A nanobody against the toxin RelE, mutation by mutation

The surface that this nanobody covered on the addiction module toxin RelE consisted of an exposed loop, the strands beside it and an acidic spot near the N-terminus. The structures and binding effects described here all came from computation, and none was measured. Numbering runs sequentially along each chain and follows no antibody scheme.

RelE sequence: MRVEYDPDFLKQLKKLDVRIRNRFKKVIIIFSKDPNNSVLNNHKLKDEWVGYRSIDVTNDYRAIYEEVKVGNETFAYFSAFGTHEELYSSIN

Starting nanobody: QVQLQESGGGTVQPGGSLKLSCSAAPEIAFRIRTMGWFRQAPGQEREFVAGIRWISGYTYYADSVKGRFTISRDNAMNAVYLQMNSVKAEDTAVYYCAASTDRRLRRGSEDYDYWGQGTQVTVSS

A model of the two together, with the target as the first chain:
Amino acid sequence: MRVEYDPDFLKQLKKLDVRIRNRFKKVIIIFSKDPNNSVLNNHKLKDEWVGYRSIDVTNDYRAIYEEVKVGNETFAYFSAFGTHEELYSSIN
Amino acid sequence: QVQLQESGGGTVQPGGSLKLSCSAAPEIAFRIRTMGWFRQAPGQEREFVAGIRWISGYTYYADSVKGRFTISRDNAMNAVYLQMNSVKAEDTAVYYCAASTDRRLRRGSEDYDYWGQGTQVTVSS
């Protein structure tokens, strides 16, 4: 699966601990080869995030992406990165 | 400063069609993550009509317009459109283009960061 990144996603990633960034580098290699690999826990999101998908990066960090269709190809556009609480605590 | 510019408003007969356009200024276009249309009739609050996610093109609609209105976008032109079909008298309102930096599905006017000046749509027999 081809991947692209929102600039805001990259900014968020750069602010995080090097341990989290290194873990994401490993996770994205797995994702690129097989987005359905069970270690990713790849699943559709609901409610406010409907139309997005989530993969696990650490026990609590998630990478949020959407599938973008261009002709007959689909690529993953990574849009948001954060803890489960940060992403799904949608009060603000 | 004109950040969003609507056009295409006018008078249309019941059952007719009209297409609204909205263009985003280049200086805000790269920050936009969602765009939408709201409308306001006299004496009413501004209400959500339709929205679109900028990157994927995922669309969502108010129940009152589902099946009649279609939102679309042209990222190269920094534009969003509202195709209004099978219009009714209750569709008469000022239509506002709105844009947000939020990726989540948002229907409240307070969740949108940029607004156009509005374009009048009048459905008259």
């Amino acid at each position: 699966m081809r991947v692209e990144y929102d600039p805001d996603f990259l900014k968020q990633l750069k602010k995080l601990d090097v341990r989290i960034r290194n873990r994401f580098k490993k996770v994205i290699i797995i994702f690129s080869k097989d987005p359905n690999n069970s270690v990713l826990n790849n699943h559709k999101l609901k409610d406010e995030w409907v139309g997005y998908r989530s993969i696990d990066v650490t026990n609590d960090y998630r990478a949020i992406y959407e599938e973008v269709k261009v002709g007959n190809e689909t690529f993953a556009y990574f849009s948001a990165f954060g803890t489960h609480e940060e992403l799904y605590s949608s009060i603000n | 400063q004109v950040q969003l510019q609507e056009s295409g408003g006018g008078t249309v007969q019941p059952g007719g069609s009209l297409k609204l356009s909205c263009s985003a200024a280049p200086e805000i276009a790269f920050r936009i993550r969602t765009m939408g249309w709201f409308r306001q009739a006299p004496g009413q609050e501004r209400e959500f009509v339709a929205g679109i996610r900028w990157i994927s093109g995922y669309t969502y609609y108010a129940d009152s317009v589902k099946g009649r209105f279609t939102i679309s976008r042209d990222n190269a032109m920094n534009a969003v459109y509202l195709q209004m079909n099978s219009v009714k008298a209750e569709d008469t309102a000022v239509y506002y283009c709105a844009a947000s930096t939020d990726r989540r599905l948002r229907r409240g006017s307070e969740d949108y960061d940029y607004w156009g000046q509005g374009t009048q749509v009048t459905v008259s027999s």

At the start, the nanobody's CDR1 placed Arg33 against RelE Asp6 and Asp8. CDR2 lay across the target's Val50 to Tyr52, Glu66 and Tyr77, while CDR3 ran along the loop around RelE Glu48 and Trp49. Every mutation below was in the nanobody, and each candidate was compared with the working design, the best found up to that point.

Arg33Lys + Arg103Pro was predicted to bind better than the starting nanobody. In CDR1, Lys33 preserved the salt bridges to RelE Asp6 and Asp8. In CDR3, Pro103 gave up the arginine's bridges to those same aspartates and its contacts with RelE Ser79, but kept a backbone hydrogen bond to Tyr52 and settled against Trp49. The nanobody's Arg104 also gained a hydrogen bond to RelE Ser90. Proline may have stiffened the loop while offering the tryptophan a nonpolar face, though neither mutation was tested alone. This became the working design.

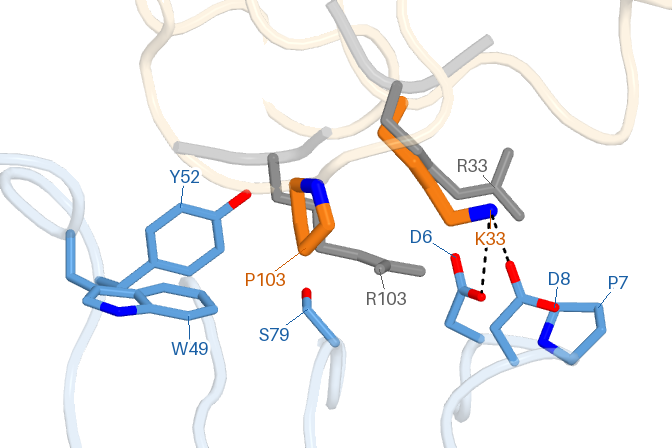
Arg33Lys + Arg103Pro near RelE Asp6, Asp8, Trp49 and Tyr52, with old side chains gray, new ones orange and target residues blue. Dashes in these pictures mark polar contacts in a single prediction; some don't hold up in repeat predictions, and the text doesn't count them.

Ile55Val, in CDR2, left predicted binding essentially unchanged. Isoleucine had touched RelE Val68 and Tyr77, whereas the shorter valine reached only Tyr77, and Arg104 lost its bond to RelE Ser90. Neither lost contact seemed to matter much, and the working design stayed as it was.

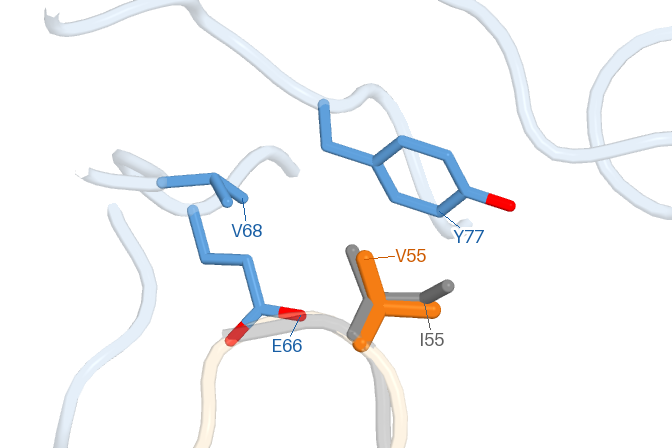
Ile55Val beside RelE Glu66, Val68 and Tyr77.

With Leu105Met, in CDR3, predicted binding was again about the same. Methionine kept the main-chain hydrogen bond to RelE Glu48 but rested on Val50 instead of Glu48, apparently an even trade. The bond to Ser90 dropped out here too, and the mutation was not kept.

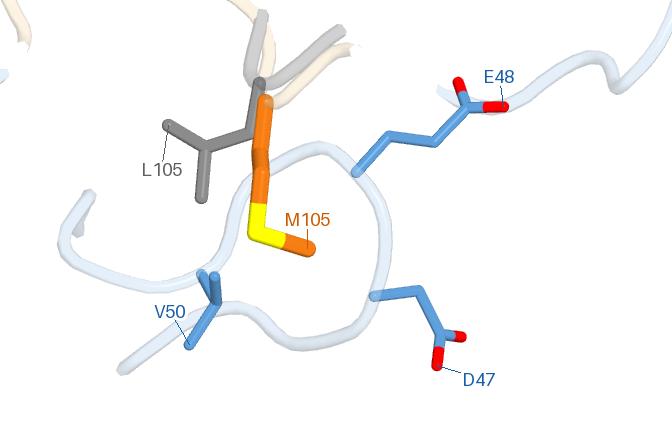
Leu105Met beside RelE Asp47, Glu48 and Val50.

Arg53Gly + Ser56Gly was predicted to diminish binding. Arg53 had hydrogen-bonded to the backbone of RelE Val50 and leaned on Tyr52, and glycine made no lasting contact in its place. Gly56 held RelE Glu66 only through its backbone, without the serine's packing, and the pose shifted. Removing both side chains probably cost CDR2 some grip and some rigidity.

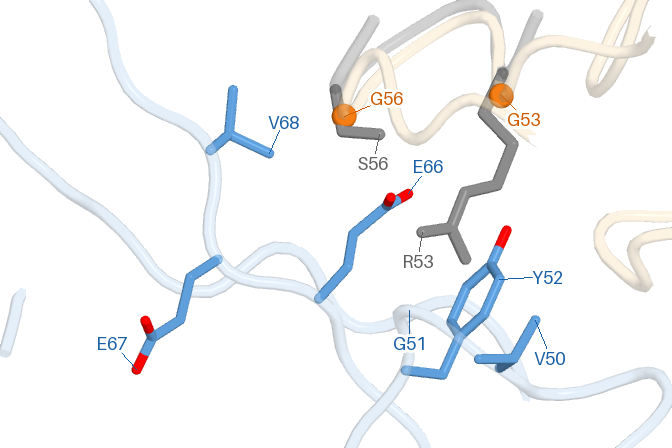
Arg53Gly + Ser56Gly near RelE Val50, Tyr52 and Glu66.

Ile55Leu gave weaker predicted binding. Leucine touched RelE Val68 and Tyr77 just as isoleucine had, so the contacts did not explain the loss. Isoleucine and valine both branch at the beta carbon, and that shape may have suited the loop better.

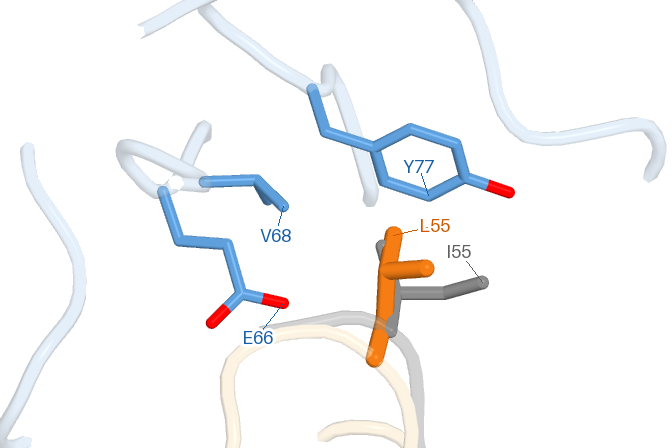
Ile55Leu against RelE Val68 and Tyr77.

The candidate with Lys33Arg + Ile55Phe was less likely to bind, by the model. Arg33 bridged to RelE Asp6 but no longer to Asp8, and Phe55 kept Tyr77 while losing Val68. Either could have been responsible, though arginine had reached both aspartates in the starting design, and valine had given up Val68 harmlessly.

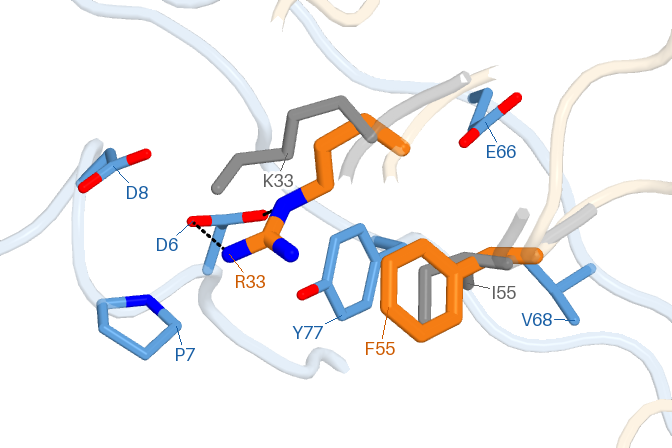
Lys33Arg + Ile55Phe near RelE Asp6, Asp8, Val68 and Tyr77.

Leu105Phe improved predicted binding. The main-chain bond to RelE Glu48 remained, and the ring covered both Glu48 and Val50, where leucine and methionine had each covered one. The nanobody's Tyr60 also came to rest on Val50, while the bond to Ser90 was lost. The broad, rigid ring plausibly buried this stretch of the loop more fully. Phe105 entered the working design, in which Arg53 also reached RelE Gly51 and Glu66, Arg104 formed a salt bridge with Glu48, and Ile55 touched only Tyr77.

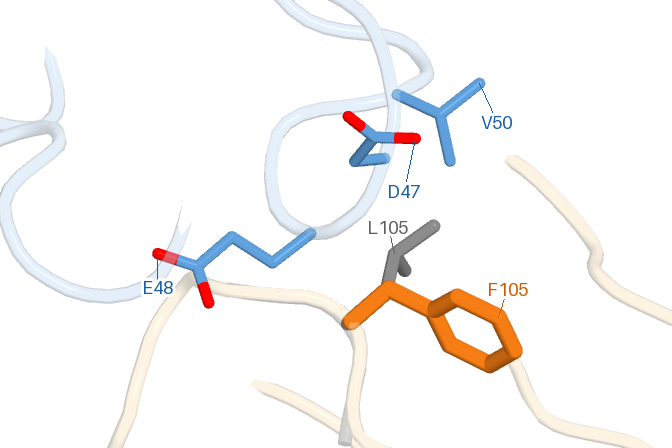
Leu105Phe beside RelE Asp47, Glu48 and Val50.

Ser56Lys + Tyr58Asp was predicted to bind far worse, and the model could not place the nanobody reliably. Ser56 had hydrogen-bonded to RelE Glu66, and Tyr58 had lain over Gly51. A lysine might seem a natural partner for glutamate, but it may have been too long for that spot, while aspartate replaced an aromatic face with negative charge near an acidic surface.

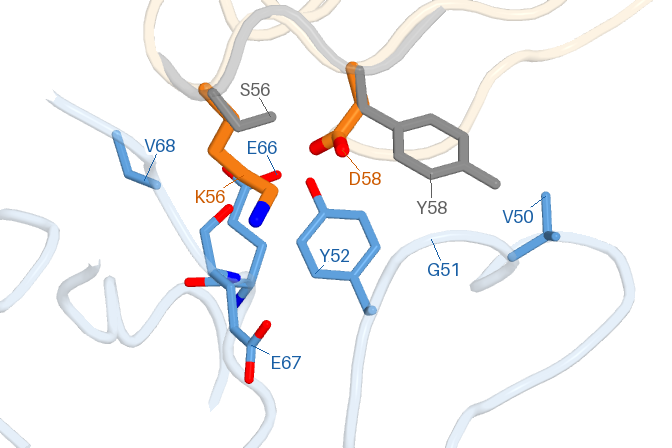
Ser56Lys + Tyr58Asp, overlaid on the earlier design's pose, near RelE Val50, Gly51 and Glu66.

Lys33His + Arg53Asn + Ile55Tyr + Asp111Gly sharply reduced predicted binding. His33 offered RelE Asp6 a hydrogen bond and some packing in place of the salt bridges to Asp6 and Asp8. Asn53 still touched Tyr52 but lost the bridge to Glu66 and the bonds to the target's backbone. Tyr55 stayed on Tyr77, and position 111 in CDR3 had no stable contact either way. Extra packing by the nanobody's Tyr58 and Pro103 did not compensate, and the lost positive charges were the likeliest cause.

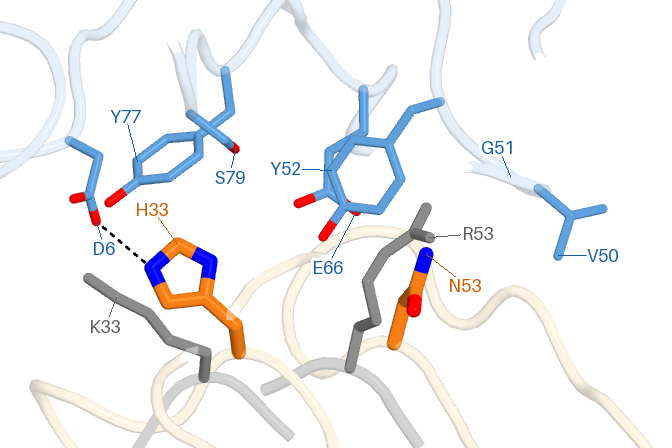
Lys33His and Arg53Asn near RelE Asp6, Val50, Gly51, Tyr52 and Glu66.

For Ile55Thr + Tyr58Leu + Arg104Phe + Arg106Tyr, predicted binding was much weaker, and no dependable pose emerged. Both arginines had formed salt bridges with RelE Glu48, which uncharged rings cannot do. The side chains that had covered Tyr77 and Gly51 changed too, so the loss could not be assigned to any one position.

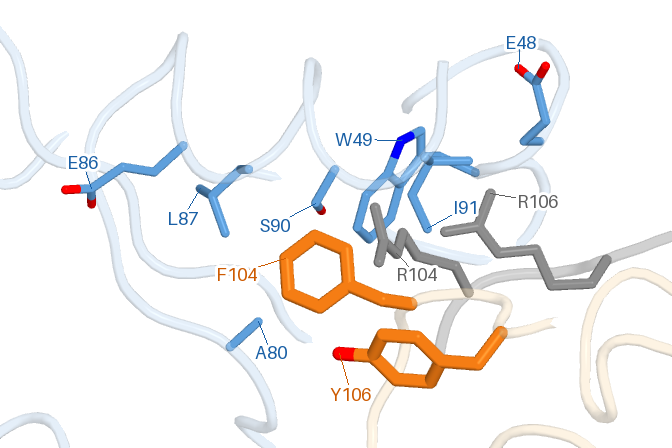
Arg104Phe and Arg106Tyr near RelE Glu48 and Trp49.

Lys33Arg + Ile55Leu + Ser100Thr + Phe105Leu was predicted to bind worse. Arg33 again missed RelE Asp8, and the nanobody's Arg53 let go of Gly51 and its bridge to Glu66. Leu55 added a contact with Val68, and position 100 in CDR3 remained without a partner. Leu105 touched both Glu48 and Val50 here, so phenylalanine's advantage probably lay in more than reaching both. The result agreed with the earlier single mutations at 55 and 105, each of which had disfavored leucine.

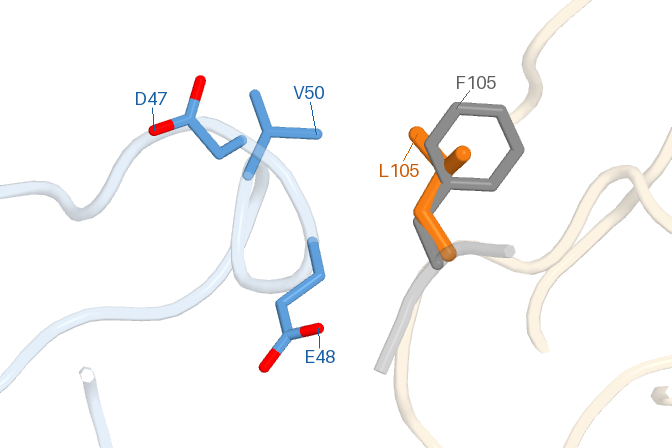
Phe105Leu beside RelE Asp47, Glu48 and Val50.

Ile55Val, now in the Phe105 background, made no appreciable difference to predicted binding. Valine sat on RelE Tyr77 as isoleucine had, and although Phe105 slipped off the side of Glu48, there was no evident cost. The working design kept its isoleucine.

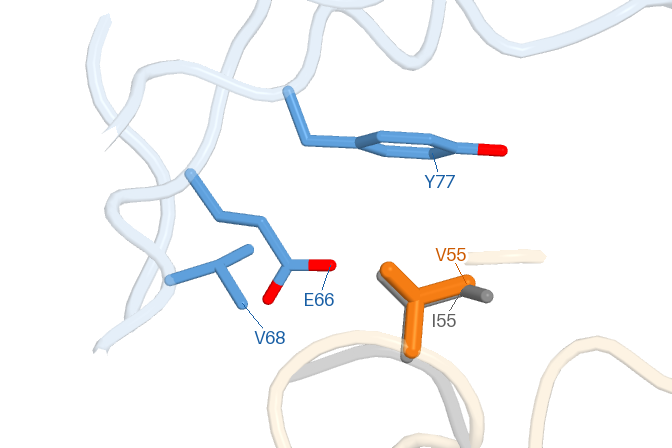
Ile55Val near RelE Val68 and Tyr77.

Thr34Ser + Ile55Val + Ser100Thr + Gly108Ser was predicted to boost binding. Val55 stayed on RelE Tyr77, and neither position 34 in CDR1 nor 100 and 108 in CDR3 touched the target consistently, so the contacts offered no explanation. Since valine alone had been neutral, the other mutations, or the combination, may have helped the loops hold their shape. All four were carried into the working design.

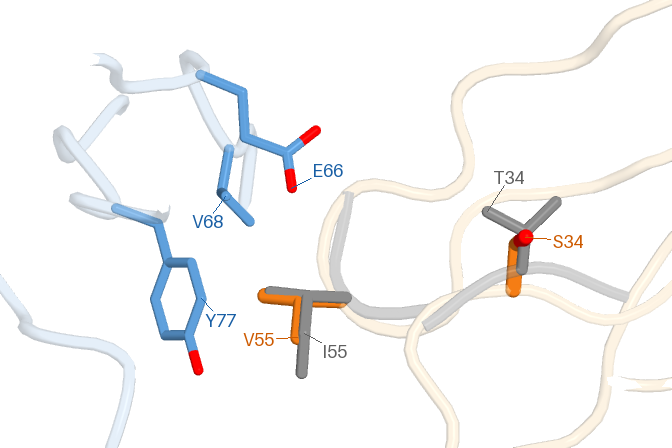
Thr34Ser and Ile55Val, with RelE Glu66, Val68 and Tyr77.

Val55Tyr + Ser56Asn made the nanobody far less likely to bind, by the model. Tyr55 remained on RelE Tyr77, and Asn56 actually added hydrogen bonds, to Glu66 and to the backbone of Gly51. Meanwhile Arg53 lost its hold on Gly51 and its salt bridge to Glu66. The larger side chains may have displaced the arginine, trading its charged interaction for less useful neutral ones.

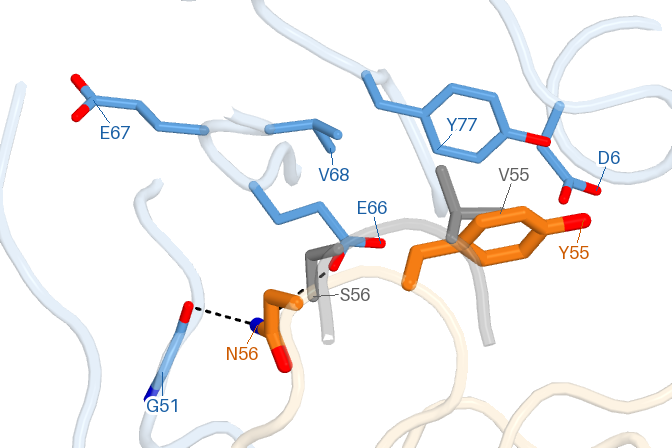
Val55Tyr + Ser56Asn near RelE Gly51, Glu66 and Tyr77.

With Val55Asn + Arg104Lys, predicted binding was greatly reduced. Lys104 still lay against RelE Glu48 and Trp49 but did not form the salt bridge, so keeping the charge had not kept the interaction. Asn55 still touched Tyr77, though with a polar amide where a hydrophobic side chain had been. Either mutation could have contributed.

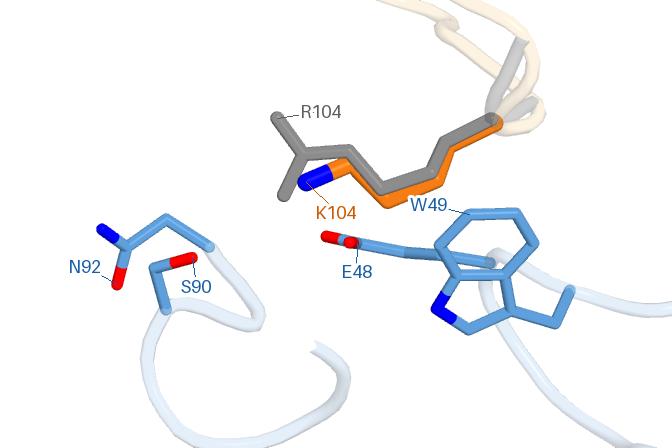
Arg104Lys near RelE Glu48 and Trp49.

Arg53Lys + Val55Met + Tyr58Trp + Arg104Asn gave much weaker predicted binding, with no trustworthy placement on the target. It replaced the arginines that had paired with RelE Glu66 and Glu48, and enlarged the side chains over Tyr77 and Gly51. Lysine cannot reproduce arginine's spread of hydrogen bonds and asparagine carries no charge, which may account for part of the loss.

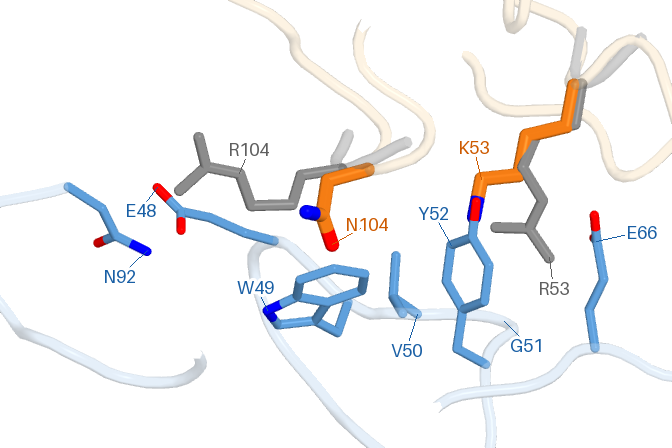
Arg53Lys and Arg104Asn, superimposed on the earlier design's pose, near RelE Glu48, Trp49, Tyr52 and Glu66.

The best design overall carried Arg33Lys + Thr34Ser + Ile55Val + Ser100Thr + Arg103Pro + Leu105Phe + Gly108Ser. It was predicted to bind far better than the starting nanobody, and its interface was modelled with confidence.

Final nanobody: QVQLQESGGGTVQPGGSLKLSCSAAPEIAFRIKSMGWFRQAPGQEREFVAGIRWVSGYTYYADSVKGRFTISRDNAMNAVYLQMNSVKAEDTAVYYCAATTDPRFRRSSEDYDYWGQGTQVTVSS

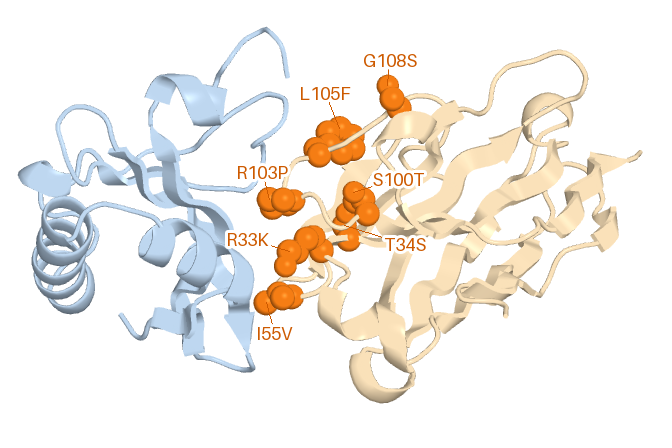
The final complex, with RelE pale blue, the nanobody pale orange and the side chains that differ from the start as orange spheres.

On this face of RelE, the predictions favored a binder that met each acidic site with a well-placed positive charge: Lys33 at the target's Asp6 and Asp8, Arg53 at Glu66 and the neighboring loop backbone, and Arg104 and Arg106 at Glu48. Around these they favored Pro103 against Trp49, Phe105 over Glu48 and Val50, tyrosines at 58 and 60 over Gly51 and Val50, a small Ser56 beside Glu66, and valine or isoleucine at 55 against Tyr77. They disfavored leucine at 55 and, relative to phenylalanine, at 105. They also argued against aromatic or polar residues at 55, against replacing Ser56 or Tyr58, and against removing Arg53, Arg104 or Arg106, even for lysine at 53 or 104, although that evidence came only from mutations made in combination.